Biochemist: The target is the CRISPR-associated endoribonuclease Cas2 from Megasphaera: MEVVLSMRYLICYDIADTKLRTKVAKYLEGFAFRIQYSVFMCENTEKGMAEVYKRLIVLTHDASKKAILIVPLCRSCESKMKTLGTAIESETYCIIA

The starting binder is a nanobody, numbered sequentially along its chain: EVQLVESGGGLVQPGGSLRLSCAASGSIASFTQNAWYRQAPGKGRELVAGINKNGRTLYADSVKGRFTISRDNAKNTLYLQMNSLRPEDTAVYYCAFIDFDEETEEETNYWGQGTLVTVSS

In silico complex, binder last:
């Protein structure tokens, strides 16, 4: 029996229809962490992500304008990720309780 | 508007532990996600740990097994338990409360002012 390994995956989407976009986001929130508005990250097995892909096909079947990208991340690749444009400089006022 | 107050930072030796707290003035359960980020001198801010409203967590690979994110919705407080601290964990740690609005396609981020963690012998 083979040990099933989990990997990290990025799930990115560009969906114009708000109702559909909301359905996709709600689905992904059930198992993934949202790192940007249209970008989620999760840990999953290859078989588990195949099921996610099938589910996304069903969810988005009626959409004429959609793009979904699923990207596996190796451990060393994740450590090299860079971000720009975080909202740190738009800090909310902080009150000491 | 949400106000965030971080605490628990300080100087600790390698191998030590610290517990960071982030108290919010409002309900943290209403946000899509809560997270801890850190920023070391000369580096960009990086995600350390996140927890979404469904309880799903994500950890940076460098802290897995050593750090634990948790929250107490009744106290509106986010925590980061940091064990087995290393010099490379030295940074200013920020809590973040994040909301995503599907209708406006907007992401709103609320940040604390940060708490310094120094790991040095």
């Amino acid at each position: 029996m083979e040990v099933v390994l989990s990997m990290r995956y990025l799930i990115c989407y560009d969906i114009a229809d708000t109702k559909l976009r909301t359905k996709v986001a709600k689905y992904l929130e059930g198992f993934a962490f949202r790192i940007q508005y249209s970008v989620f990250m999760c840990e999953n097995t290859e078989k588990g992500m195949a099921e996610v892909y099938k589910r996304l096909i069903v969810l988005t079947h009626d959409a004429s304008k959609k793009a979904i990208l699923i990207v596996p991340l190796c451990r060393s690749c994740e450590s090299k990720m860079k971000t720009l444009g975080t909202a740190i400089e738009s800090e909310t006022y902080c009150i000491i309780a | 508007e949400v106000q965030l107050v971080e605490s628990g930072g300080g100087l600790v030796q390698p191998g030590g532990s610290l517990r960071l707290s982030c108290a919010a003035s409002g309900s943290i359960a209403s946000f899509t996600q809560n997270a801890w980020y850190r920023q070391a001198p000369g580096k960009g801010r990086e995600l350390v740990a996140g927890i979404n409203k469904n309880g799903r967590t994500l950890y940076a690979d460098s802290v897995k097994g050593r750090f634990t994110i948790s929250r107490d919705n009744a106290k509106n407080t986010l925590y980061l338990q940091m064990n087995s601290l290393r010099p490379e964990d030295t940074a200013v740690y920020y809590c973040a409360f994040i909301d995503f609005d599907e209708e406006t396609e907007e992401e709103t981020n609320y940040w604390g002012q940060g708490t310094l963690v120094t790991v040095s012998s």

Where does it sit?

Structural biologist: Around target residues E29 to Y37. CDR1 and CDR2 meet target F33, while CDR3 reaches target R21, R34 and Y37. All structures here, and all verdicts on binding, are computed rather than measured. Each variant builds on the best design so far, and only improvements are kept.

Biochemist: How does G50I/E102Q/E105D in the nanobody alter the interaction?

Structural biologist: It is predicted to be diminished. No reliable complex emerges, so the new contacts are unknown. Beforehand, CDR3's E102 and E105 form salt bridges with target R34 and R21 respectively, and CDR2's G50 lies by target F33.

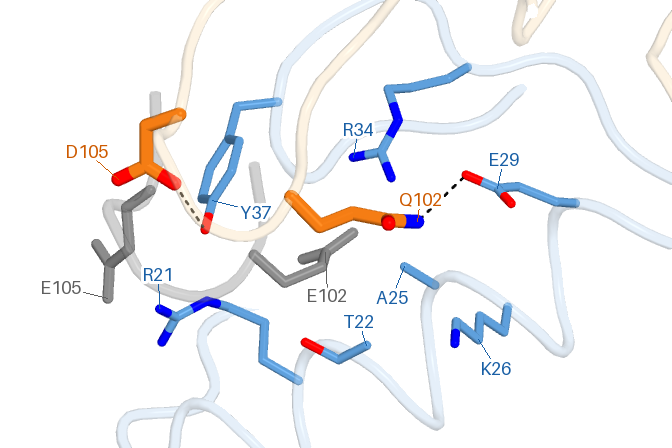
E102Q/E105D near target R21, R34 and Y37, with old side chains gray, new ones orange and target residues blue. Only one of the repeated predictions is pictured each time, with dashes for its possible hydrogen bonds; the discussion ignores those that don't recur across predictions.

Biochemist: Is Q33N/R56V/E105R better, worse or a tie?

Structural biologist: Far better, as modelled, so all three stay. N33 in CDR1 keeps the hydrogen bond to target R34's backbone. V56 in CDR2 gives up one to target G30 but nestles against F31 and A32. R105 pairs with target D14, and E102 takes over the salt bridge to target R21. That rearrangement may help, though no mutation is isolated.

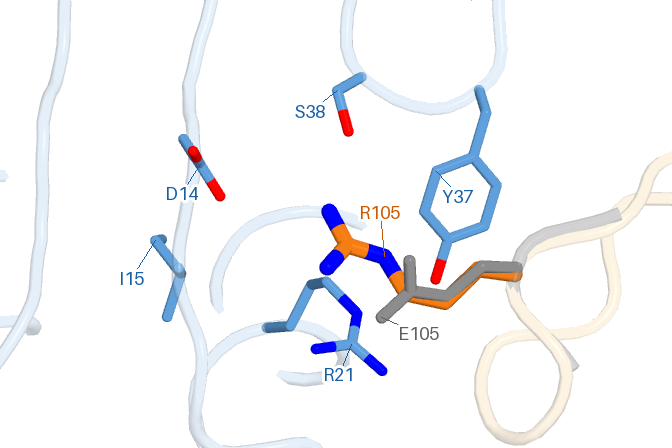
E105R with target D14, R21 and Y37.

Biochemist: What is your estimate for I51E/N54S/L58S in CDR2?

Structural biologist: It weakens binding, by this estimate. S54 loses the hydrogen bond to target E29's backbone, and the small, polar S58 no longer reaches target M41. Position 51 only grazes target F33 either way.

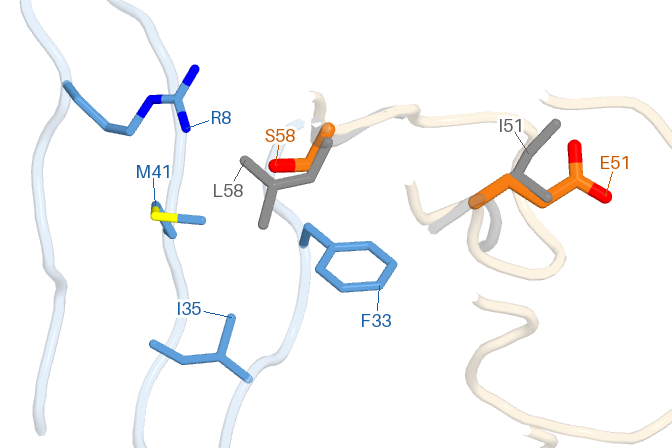
L58S/I51E with target F33 and M41.

Biochemist: What does I51F/N52H/N54S do?

Structural biologist: The predicted interaction is greatly diminished. S54 keeps its hydrogen bond this time, and F51 remains peripheral. But H52 loses asparagine's hydrogen bonds to the target backbone at E29 and A32, a likely cost.

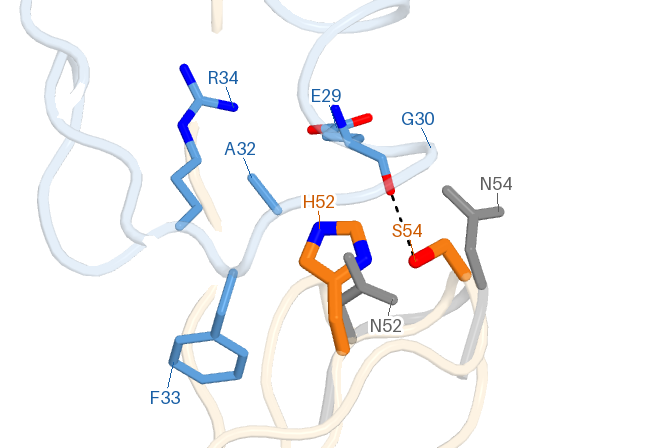
N52H/N54S with target E29, A32 and F33.

Biochemist: How would you rate V56I/E102G/Y110F?

Structural biologist: Worse, in the prediction. I56 adds contact with target G30, and position 110 in CDR3 has no stable partner. Glycine at 102 forfeits the salt bridges to target R21 and R34, which probably matters more.

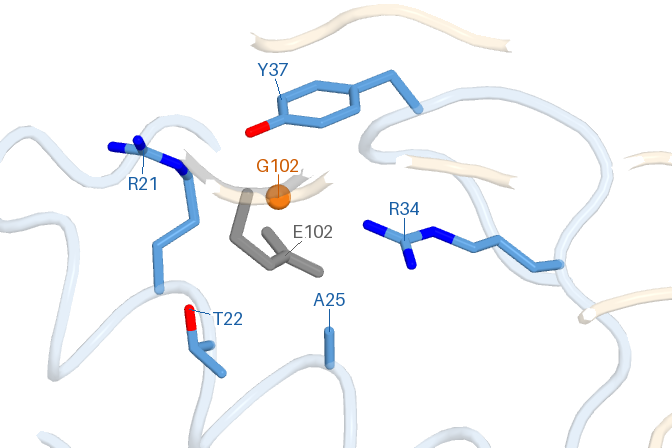
E102G with target R21, R34 and Y37.

Biochemist: Does F100W/E102I/R105I in CDR3 strengthen, weaken or preserve binding?

Structural biologist: Weakens it, computationally, and the nanobody shifts. W100 adds target I35 to phenylalanine's contacts with R34, Q36 and Y37. The isoleucines, however, cannot replace the salt bridges to target R21, R34 and D14.

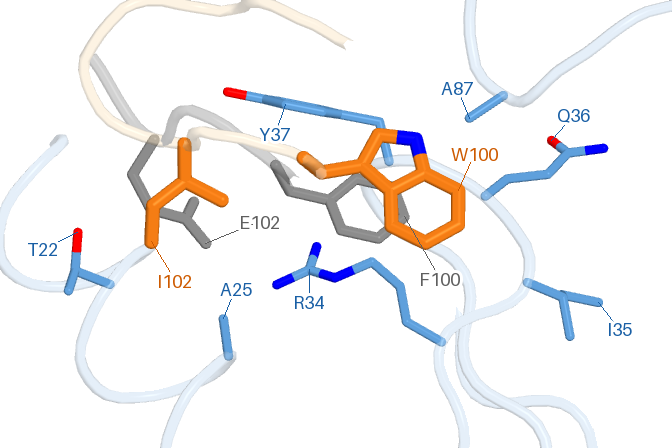
E102I/F100W with target T22, R34, I35 and Y37.

Biochemist: How does G50E/V56K/F100W affect the interaction?

Structural biologist: The model has it diminished. W100 again reaches target I35, and E50 presses against target F33, but K56 loses target A32. The binder moves, and N52 and N54 lose their hydrogen bonds to target E29, perhaps because position 50 is crowded.

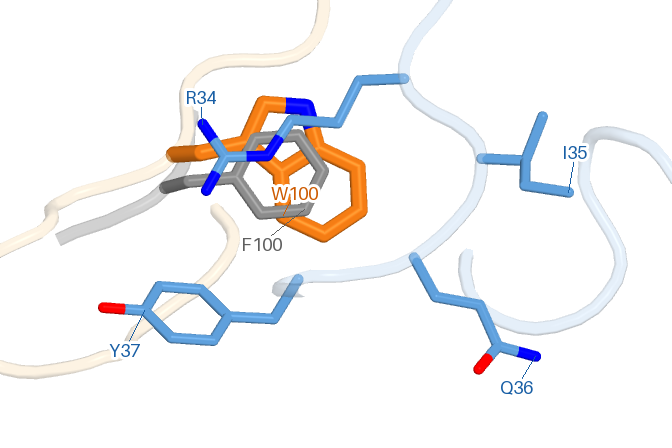
F100W with target R34, I35, Q36 and Y37.

Biochemist: Better, worse or a tie for I51W/Y59D/F100L?

Structural biologist: Predicted to be far worse. D59 in CDR2 gains a salt bridge to target R8, and W51 stays marginal. L100 loses target Q36 and Y37, and E102's hydrogen bonds to Y37 go too. The aromatic ring may support that whole patch.

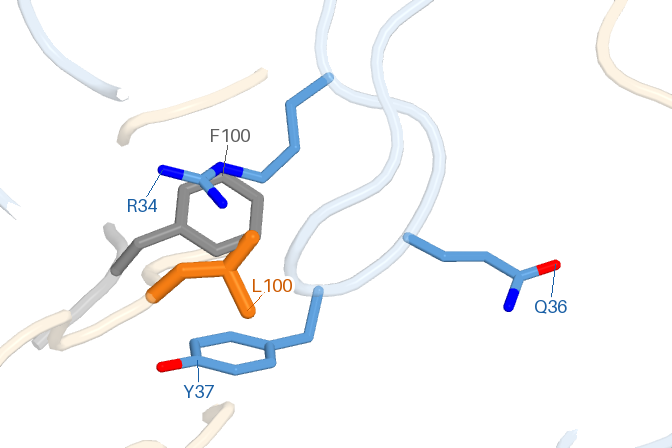
F100L with target R34, Q36 and Y37.

Biochemist: Your estimate for N52I/V56P/Y59L?

Structural biologist: Much weaker predicted binding, with the nanobody displaced. I52 touches target F31 to F33 but cannot hydrogen-bond through its side chain. P56 loses its hold, and N54 lets go of target E29. L59 still bonds to target R8 through its backbone.

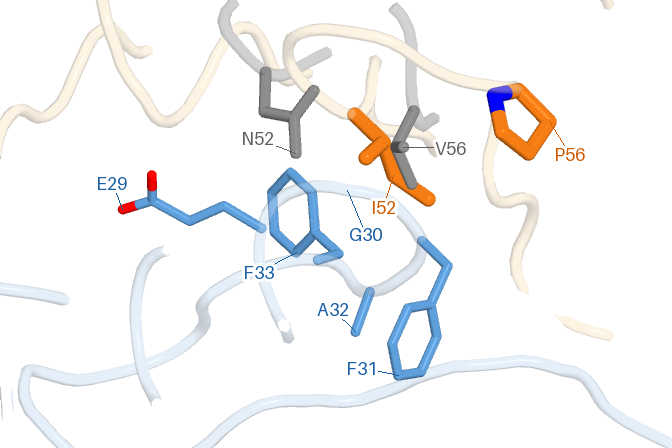
N52I/V56P with target E29, F31, A32 and F33.

Biochemist: What happens with T32R/G50V/F100G?

Structural biologist: The computed interaction is greatly diminished, with no trustworthy complex to inspect. CDR1's T32 only skims the target beforehand. Removing the ring at 100 or filling the space beside target F33 could be responsible.

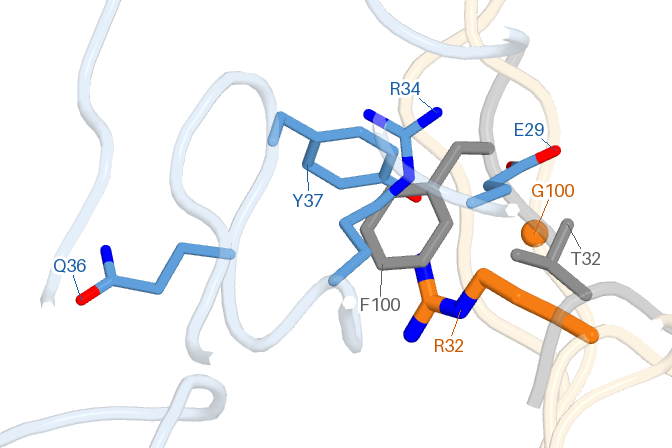
F100G/T32R with target E29, R34, Q36 and Y37.

Biochemist: How does L58V/E102D/E103K compare?

Structural biologist: Worse, as modelled, and the binder shifts. V58 loses target M41. The shorter D102 keeps the salt bridge to target R34 but not R21, suggesting that reach matters alongside charge. K103 in CDR3 merely brushes target T18.

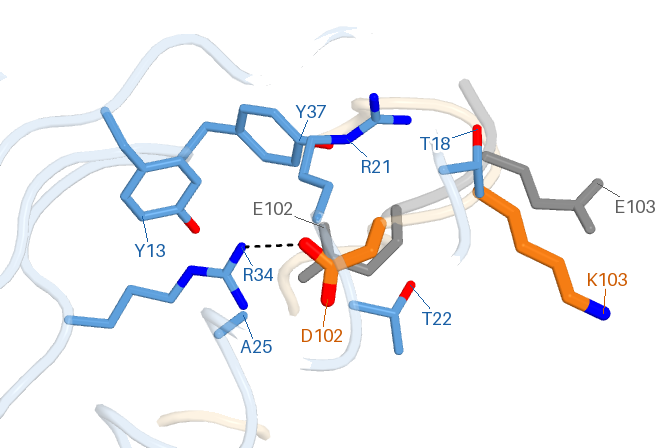
E102D/E103K with target T18, R21 and R34.

Biochemist: Would V56Y/Y59R/D101G strengthen binding or weaken it?

Structural biologist: Weaken it, by this estimate. Y56 gains target F33 and a hydrogen bond to target E43's backbone, while N52 loses F33. R59 brings positive charge near target R8, and CDR3's glycine at 101 may loosen the loop. The contacts don't settle the cause.

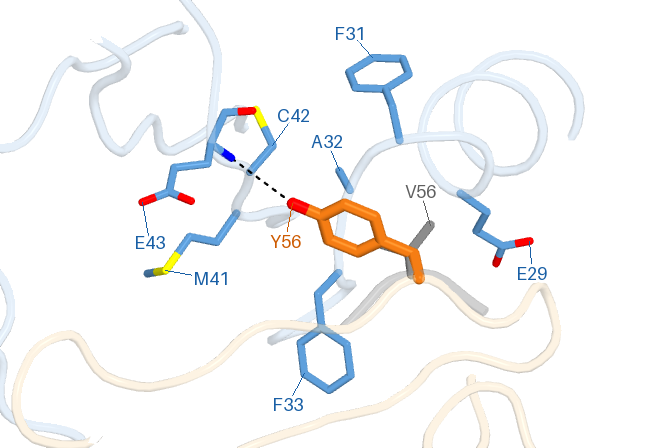
V56Y with target F31, A32, F33 and E43.

Biochemist: How does T57I/I98T/E107Q alter the interaction?

Structural biologist: It is predicted to be enhanced, and these mutations carry forward. Neither 57 in CDR2 nor 98 in CDR3 holds the target, before or after. Q107 in CDR3 sheds a charge and only skirts target I35 to Y37, so the contacts leave the gain unexplained.

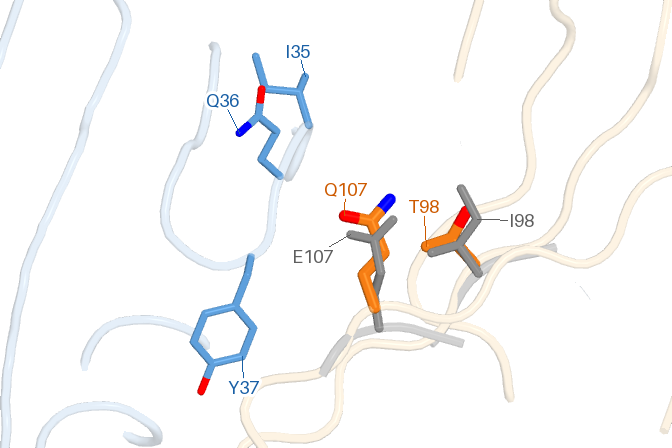
E107Q/I98T with target I35, Q36 and Y37.

Biochemist: Your verdict on N52R/V56R/E103L?

Structural biologist: Far worse, computationally, with no dependable binding arrangement. Long arginines replace N52 and V56, which fit closely around target A32, so crowding is plausible. E103 has little contact to lose.

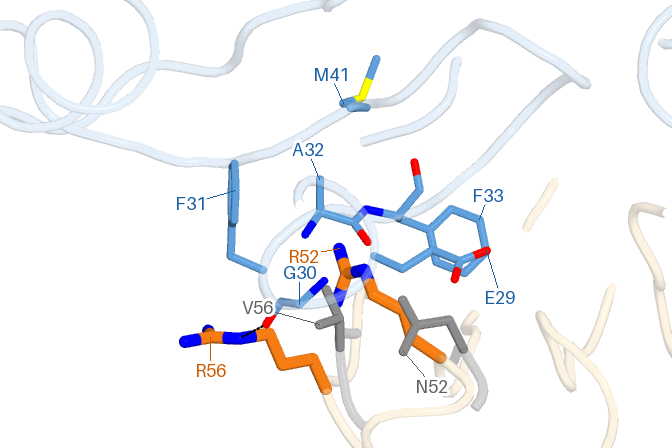
N52R/V56R with target E29, F31, A32 and F33.

Biochemist: What do you estimate for F100H/E102D/E106K?

Structural biologist: Weaker predicted binding. H100 loses target Q36 and Y37. D102 again misses the salt bridge to target R21, and sits near the like-charged target E29. Position 106 in CDR3 hardly meets target Y37 with either charge.

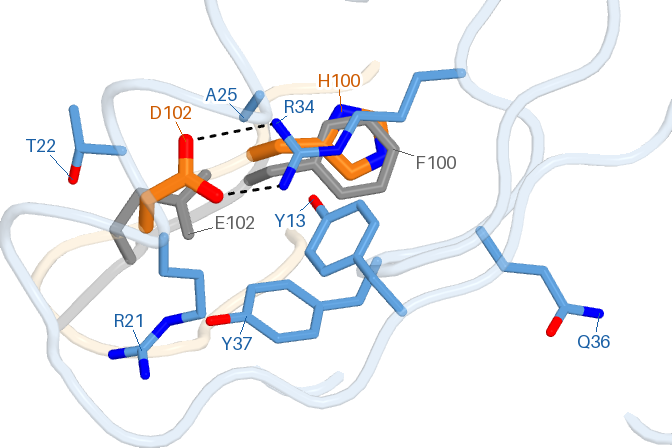
E102D/F100H with target R21, R34, Q36 and Y37.

Biochemist: What does T32D/D99L/E106T do to the interaction?

Structural biologist: It is enhanced in the model, so these are kept. T106 now rests against target I88, Q107 hydrogen-bonds to target Y37's backbone, and framework Q3 meets target I95. Position 99 in CDR3 still has no lasting contact. These gains may outweigh placing D32 near the negative target E29.

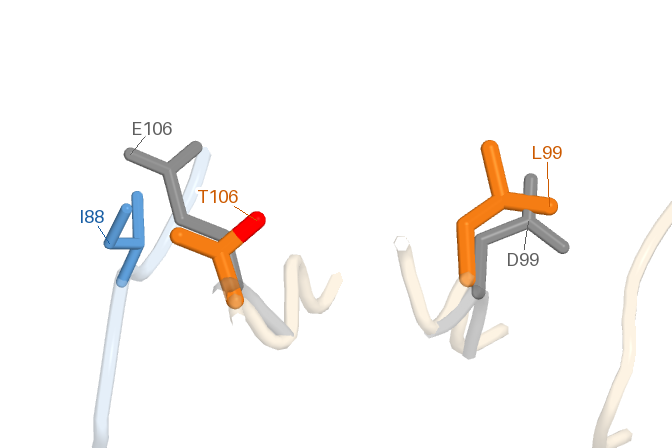
E106T/D99L with target I88.

Biochemist: Which design comes out best overall?

Structural biologist: That one, combining Q33N/R56V/E105R, T57I/I98T/E107Q and T32D/D99L/E106T. It has a confidently modelled interface and is predicted to bind far better than the start: EVQLVESGGGLVQPGGSLRLSCAASGSIASFDNNAWYRQAPGKGRELVAGINKNGVILYADSVKGRFTISRDNAKNTLYLQMNSLRPEDTAVYYCAFTLFDEETRTQTNYWGQGTLVTVSS

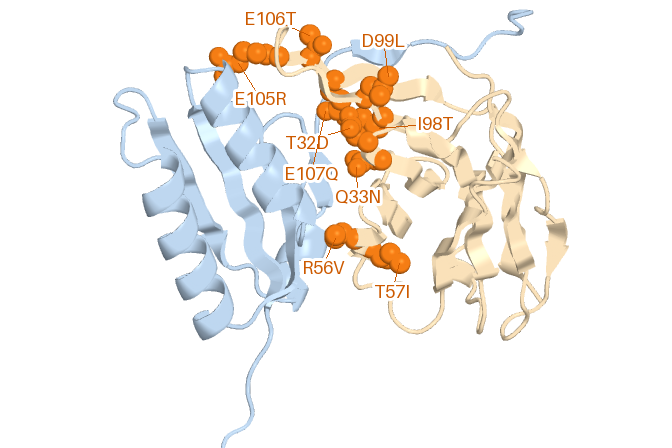
The final complex, with the target pale blue, the binder pale orange and side chains that differ from the start as orange spheres.

Biochemist: So what does this target want from a binder?

Structural biologist: In CDR3, the predictions favor phenylalanine at 100 against target R34, Q36 and Y37, and glutamate at 102, long enough to bridge target R21 and R34. R105 lies against target R21 and Y37, although its D14 salt bridge is absent from the final model. Neutral residues at 106 and 107 accompany the improvements.

In CDR1 and CDR2, they favor asparagines at 33, 52 and 54 for hydrogen bonds to the target backbone, compact valine at 56 by target F31, and leucine at 58 across target F33 and M41.

They disfavor bulk at 50 or 52, shortening 58, and replacing F100 or E102. Because mutations always come in groups, these preferences remain inferences.